Biochemist: A tyrosine on a loop is the only aromatic residue in this otherwise mostly helical site. The target is the ribosomal processing cysteine protease Prp from an Acholeplasmataceae bacterium, or possibly one domain of it.

Target: MIRVTVKTYNQFIEEITVSGHANYAEAGYDIVCSAVSTAMYLSLGLIEKVCSKYDFQSNEDEAVMQLKIFETNDLTEMVLDNLVNSLEGISADYADYLQVKIVNRR

Starting binder, a 67-residue minibinder: SPREAFFALVIRSAIKFVEGLQEAVEKGLDDLPADDEEKYEQYKLLIEILKEQLKRLEIFEKYVRNQ

Folding the sequences together gives this model.
């Protein structure tokens, strides 16, 4: 199962962590893993252009991707909201393989 | 082939992602205060980037479907 944790602070997204494997199909054929990775990397490419301070880490051995936002703005929030909506859409279609959880710090 | 169908579905999902974001940014641009030139140019720049990404994805989808 892929687990997505969206951490918010004062309603702003400060971190998105994606971990695990869907195990929907064998490696190289897993559309759930591919769709999630594609959404994450497309969003990262946009964040690099619109966000002034962020960090991205990935670890293939641990199957973890983490995006942290240190300085947000309207365009950054639009990109992140679109990412979360897309992941929730995938989860709705593949509920046994992907879970999205939103965690508020307040 | 099954592998080509798999890649076409992933590319289609990416197209929907980009289309959704483009629509959101265009709506946001329509709602911007008229005197905020810096935000206006930032939104326009992002819209152009998204249009180019969409064009490239659509070309790639057609290529994959024809294999």
């Amino acid at each position: 199962m892929i687990r997505v944790t969206v951490k918010t602070y004062n309603q702003f997204i400060e971190e998105i962590t994606v971990s695990g494997h869907a195990n929907y199909a064998e490696a190289g054929y897993d559309i759930v893993c591919s769709a999630v990775s594609t959404a994450m990397y497309l969003s990262l490419g946009l964040i690099e252009k619109v966000c002034s301070k962020y960090d991205f880490q990935s670890n293939e051995d641990e199957a973890v991707m983490q995006l942290k936002i240190f300085e947000t703005n309207d365009l950054t929030e639009m990109v992140l909201d679109n990412l979360v909506n897309s992941l929730e859409g995938i989860s709705a279609d593949y509920a046994d393989y992907l879970q999205v959880k939103i965690v508020n710090r307040r | 082939s099954p592998r080509e169908a798999f890649f076409a579905l992933v590319i289609r999902s990416a197209i929907k992602f980009v289309e959704g974001l483009q629509e959101a940014v265009e709506k946001g641009l329509d709602d911007l205060p008229a005197d905020d030139e810096e935000k206006y140019e930032q939104y326009k720049l992002l819209i152009e980037i998204l249009k180019e990404q969409l064009k490239r994805l659509e070309i790639f989808e057609k290529y994959v479907r024809n294999q």

Structural biologist: However plausible they seem, the structures and binding effects here are predictions, not measurements. Each mutant is built on the working design, the best so far, and compared with it.

Biochemist: F6, on the binder's first helix, lies against the target's Y29, D30, I31 and S34. Is F6→K bad news for binding?

Structural biologist: Yes, predicted binding suffers, and the model cannot place the binder reliably. Lysine probably covers the target's tyrosine and isoleucine less well than a flat, nonpolar ring.

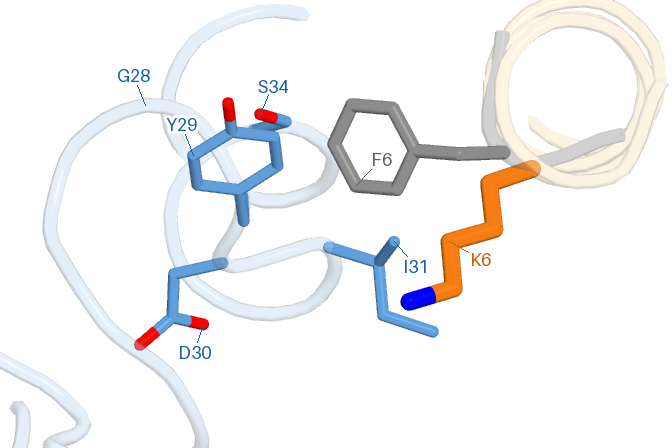
F6→K, with the old side chain gray, the new one orange, and target residues including Y29, D30, I31 and S34 blue. Each close-up shows one of several predicted models, with close polar atoms joined by dashes; a bond that most other predictions lack is treated as absent in the text.

Biochemist: Further along that helix, A24 only grazes the target's M78. Does A24→E leave binding unchanged?

Structural biologist: Yes, essentially, in the prediction. Glutamate also just brushes M78, and its charge can presumably stay in water. We keep alanine.

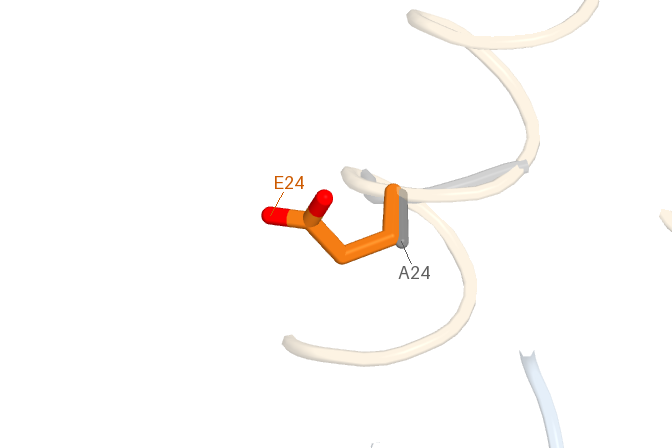
A24→E, with no target residue near enough to draw.

Biochemist: Next come F6→R, L9→S, V25→W and G28→L together, all on the first helix. F6 covers the target's loop, L9 meets its I31, V25 skims its L75 and M78, and the binder's G28 skims M78. How would you categorise this mutant?

Structural biologist: Affinity-reducing, as computed, with no dependable binding arrangement. Stripping nonpolar cover from I31 may hurt, but no single replacement can be blamed.

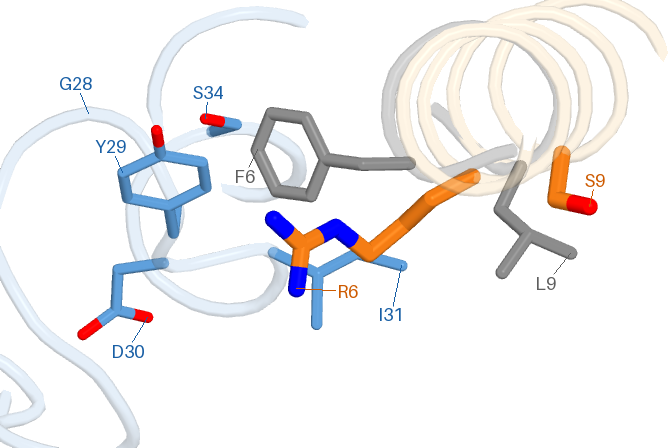
F6→R and L9→S, overlaid on the earlier design's pose, near target Y29, D30, I31 and S34.

Biochemist: Another mutant combines F6→D, V18→I, A24→Y and L46→K. Besides F6 at the loop, V18 and A24 lightly touch the target's L42 and M78, while the binder's L46, on its second helix, rests on target V50 and L75. Does this help or hurt?

Structural biologist: It hurts predicted binding, and the docking is uncertain. Two nonpolar contact residues become charged, with aspartate possibly repelled by the target's D30, though the effects cannot be separated.

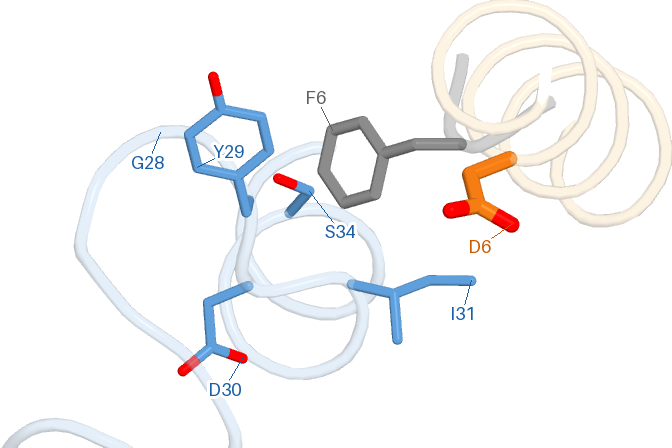
F6→D, overlaid on the earlier design's pose, near target Y29, D30, I31 and S34.

Biochemist: The binder's G28 hardly reaches the target's M78. Is G28→V alone an improvement or a regression?

Structural biologist: A predicted regression, with no trustworthy placement. So faint a contact doesn't explain it; perhaps a branched side chain crowds this spot or disturbs the helix.

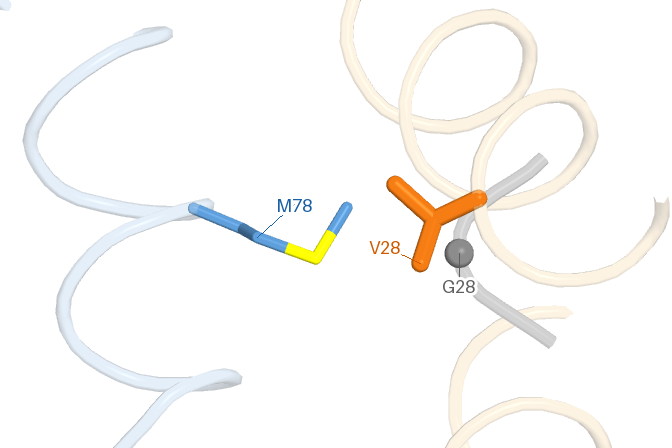
G28→V beside target M78.

Biochemist: S13, midway along the first helix, scarcely touches the target's A35. Is S13→F bad news?

Structural biologist: No, good news: predicted binding rises sharply. The ring settles against the target's A35, T38, A39 and I90, probably filling room that the small alanines leave and serine cannot occupy. The binder's V25 also gains target M78 and its Y43 gains D74, while its F17 loses S43 and N82. This becomes the working design.

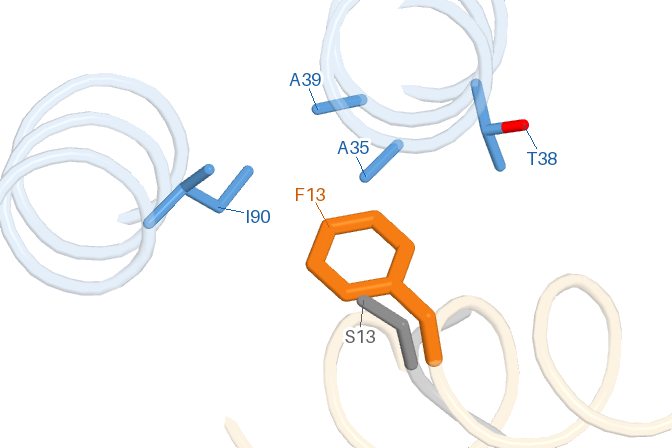
S13→F among target A35, T38, A39 and I90.

Biochemist: One turn on, F17 now contacts the target's A39, L42, L83 and S86. Does F17→M leave binding unchanged?

Structural biologist: No, modelled binding goes up. Methionine keeps all but L42, and the binder's backbone at both 17 and 21 now hydrogen-bonds to the target's N82. A flexible chain may fit beside F13 more easily than a second ring does. M17 is carried forward.

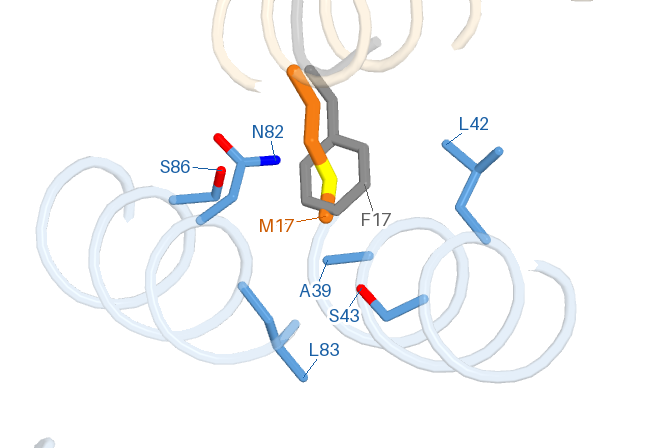
F17→M among target A39, L42, N82, L83 and S86.

Biochemist: Back to A24, at the fringe of the target's M78. Which category for A24→T?

Structural biologist: Affinity-neutral, by prediction. Threonine does make proper contact with M78, but a small addition at the rim seems to count for little. Alanine stays.

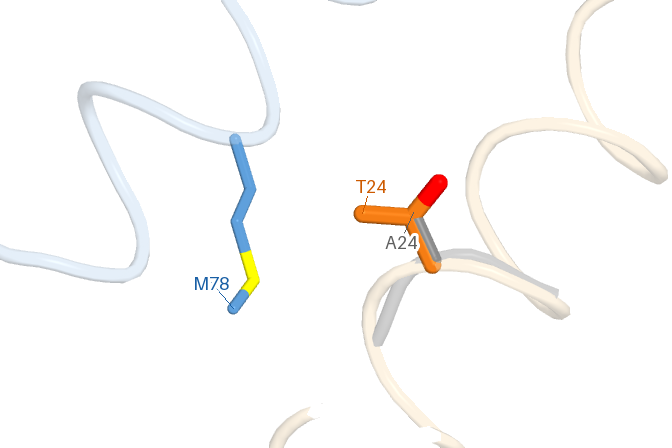
A24→T beside target M78.

Biochemist: E4, near the binder's start, has no lasting contact with the target. Does E4→K help or hurt?

Structural biologist: Neither, as modelled. Lysine finds no steady partner either, which likely explains why reversing the charge matters so little. We retain glutamate.

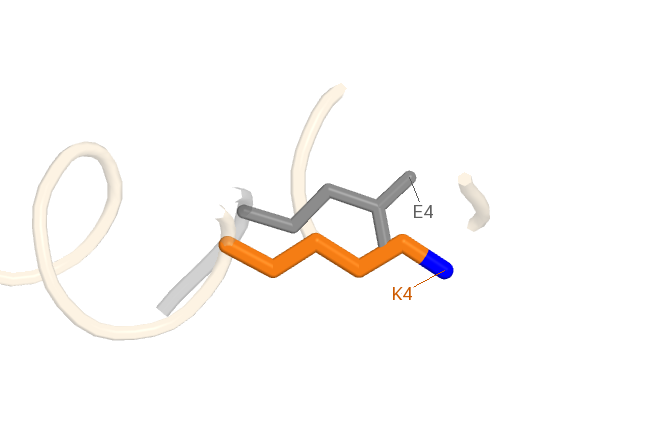
E4→K, with no target residue close enough to show.

Biochemist: Its neighbour R3 leans on the target's Y29. Is R3→K a step forward or back?

Structural biologist: Neither; it is predicted to perform on par. Lysine hardly touches Y29, suggesting that this contact contributes little. Arginine remains.

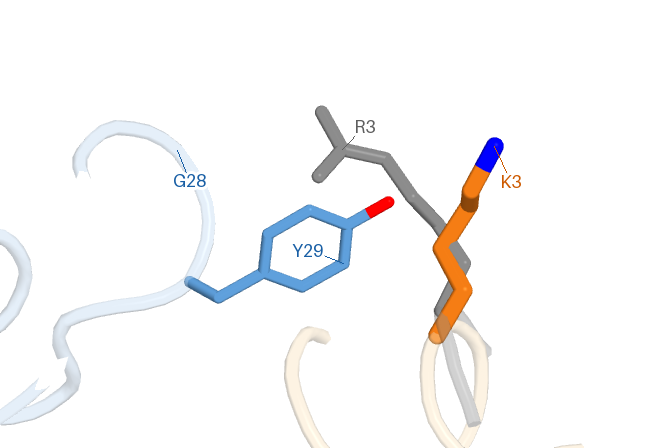
R3→K near target G28 and Y29.

Biochemist: L21, on the first helix, nestles against the target's M78, V79 and N82, with its backbone hydrogen-bonded to N82. Is L21→R bad news?

Structural biologist: Yes, predicted binding suffers badly, and no convincing complex emerges. Arginine presumably forces a long, charged side chain into a largely nonpolar space.

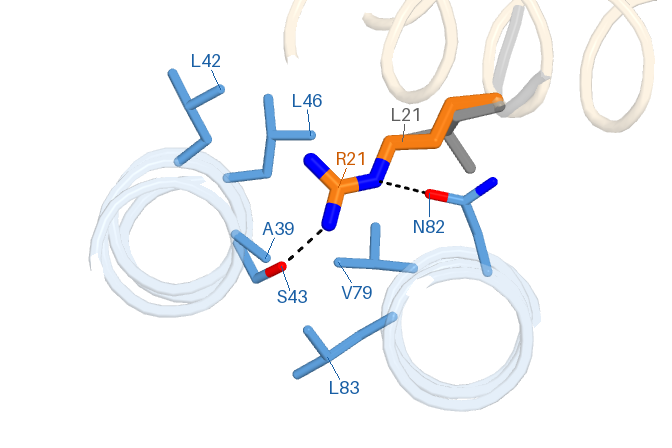
L21→R amid target residues including L42, L46, V79, N82 and L83.

Biochemist: On the second helix, Y43 covers the target's L75 and M78. Does Y43→M leave binding as it is?

Structural biologist: No, computed binding goes down. Methionine keeps only M78, and although the binder's K39 gains packing on target D74, its L46 loses target V50 and L75. The broad ring may support that whole patch.

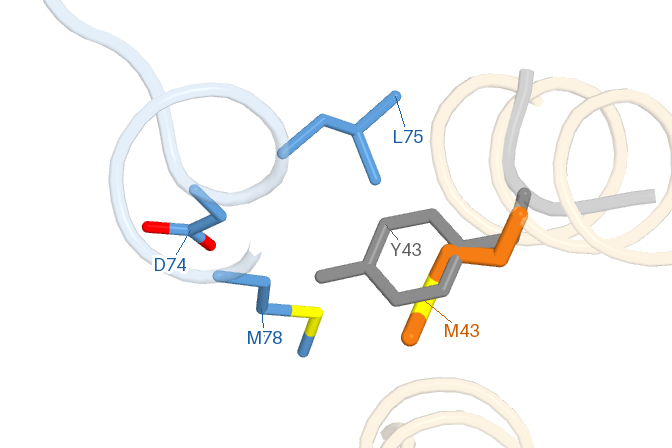
Y43→M near target D74, L75 and M78.

Biochemist: The binder's L50, on the same helix, meets the target's L46. How do you classify L50→W?

Structural biologist: Strongly affinity-reducing in the prediction, and the binder's position becomes unclear. Tryptophan is nonpolar too, so its bulk is the likely trouble.

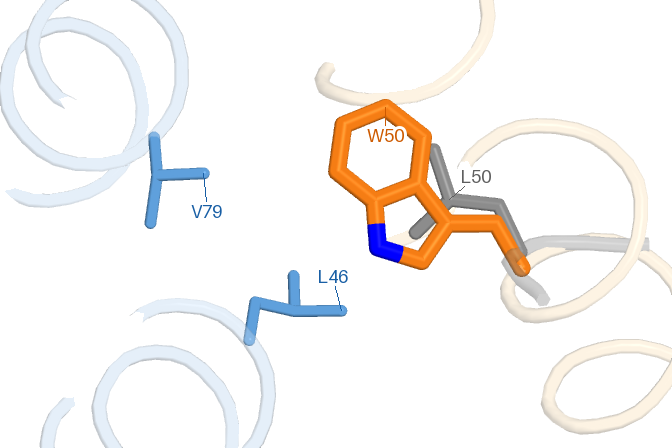
L50→W near target L46 and V79.

Biochemist: Return to L21, against the target's M78, V79 and N82. Does L21→N help or hurt?

Structural biologist: It hurts predicted binding, though less than arginine. Asparagine hydrogen-bonds to N82 and touches the target's L46, but gives up M78 and V79, and the binder's V25 loses M78 too. Both replacements suggest that polar groups cannot make up for leucine's nonpolar fit.

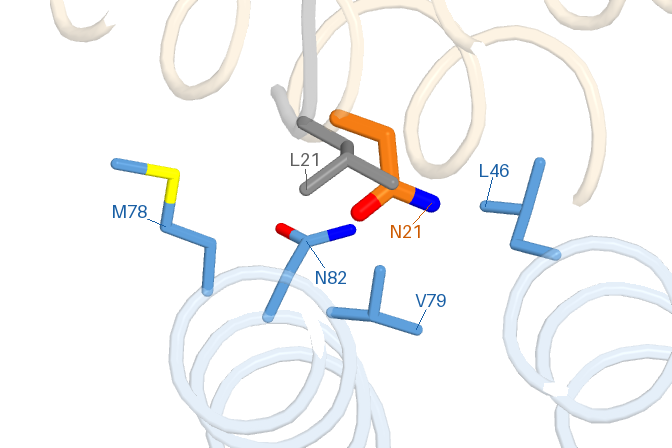
L21→N among target L46, M78, V79 and N82.

Biochemist: Q42, on the second helix, just brushes the target's L75. Is Q42→E an improvement or a regression?

Structural biologist: Neither; the prediction is about level. Glutamate stays equally distant from L75, probably leaving its charge exposed to water. Glutamine stays.

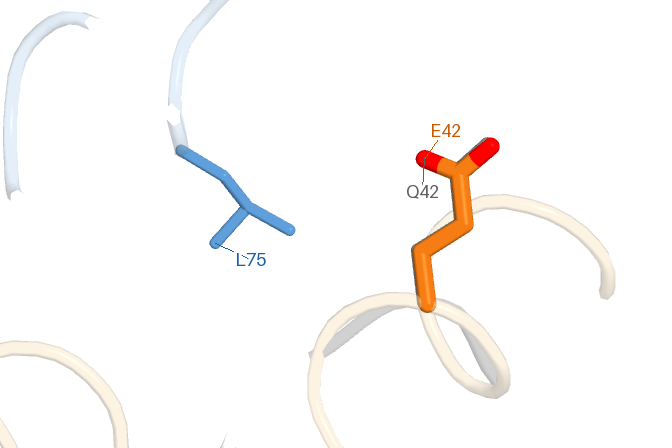
Q42→E near target L75.

Biochemist: The binder's L46 sits on the target's V50 and L75. Is L46→K by itself bad news?

Structural biologist: Yes, expected binding falls steeply, with no reliable docking. Burying a charge against two nonpolar residues is probably costly. This may also have contributed to the earlier combined mutant's decline.

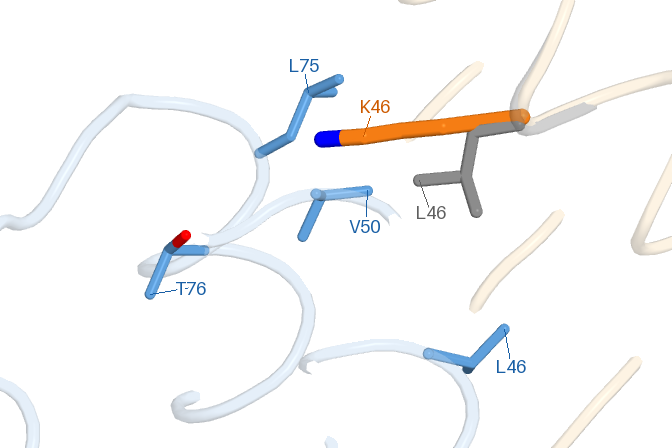
L46→K, overlaid on the earlier design's pose, near target L46, V50, L75 and T76.

Biochemist: Now take V10→I, A24→T, L45→E and Q53→I together. On the first helix, V10 grazes the target's I31, S34 and T38, and A24 its M78. On the second, L45 has no steady contact, and Q53 skims target L42 and L46. Is binding unchanged?

Structural biologist: No, predicted binding goes up, and all four enter the working design. I10 fits against the target's I31, S34, A35 and T38, and T24 against M78, while E45 stays clear and I53 remains marginal. The binder's L9 also gains I31, and its M17 gains L42. Isoleucine's extra carbon at 10 is a plausible cause, but only A24→T has a mutant of its own, and that is predicted neutral, so the credit stays shared.

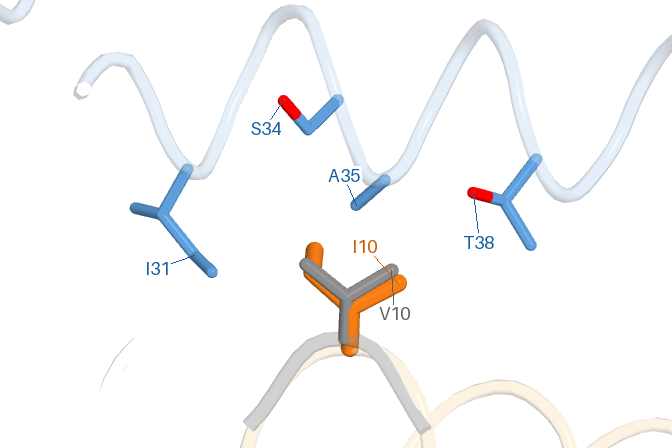
V10→I against target I31, S34, A35 and T38.

Biochemist: Q42 still only brushes the target's L75. What category does Q42→R fall into?

Structural biologist: Affinity-neutral, as computed. Arginine reaches the backbone of the target's V50 with a hydrogen bond, but an exposed bond probably gains little over one to water. We keep glutamine.

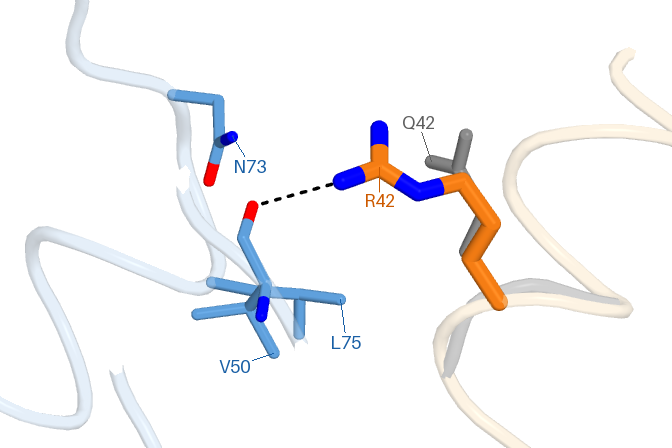
Q42→R near target V50, N73 and L75.

Biochemist: Which design is best overall?

Structural biologist: The one carrying V10→I, S13→F, F17→M, A24→T, L45→E and Q53→I. Its interface is confidently modelled, and it is predicted to bind far better than the start.

Final binder: SPREAFFALIIRFAIKMVEGLQETVEKGLDDLPADDEEKYEQYKELIEILKEILKRLEIFEKYVRNQ

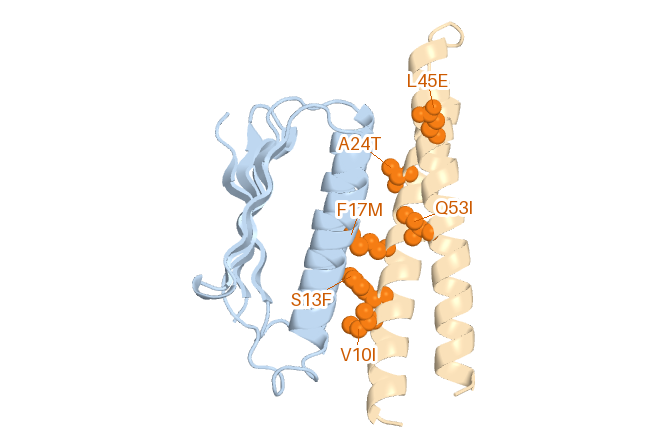
The whole final complex, with the target pale blue, the binder pale orange, and side chains that differ from the start as orange spheres.

Biochemist: So what does this target want from a binder?

Structural biologist: The predictions favor a continuous nonpolar stripe on the first helix. That means an aromatic ring at 6 for the target's Y29 and I31, aliphatic residues at 9 and 10 beside I31, phenylalanine at 13 over A35, A39 and I90, flexible methionine at 17, and leucine at 21 against M78 and V79. The target's N82 supplies a hydrogen bond to the binder's backbone.

On the second helix, they favor tyrosine at 43 and leucines at 46 and 50, covering the target's M78, L75, V50 and L46. The binder's K39 keeps a salt bridge to target D74, though no mutant tests its worth.

Binder positions 3, 4, 24 and 42 appear tolerant, and new contacts at the rim bring little predicted gain. The predictions argue against charge at 6, 21 or 46, asparagine at 21, methionine at 43, valine in place of glycine at 28, and tryptophan's bulk at 50.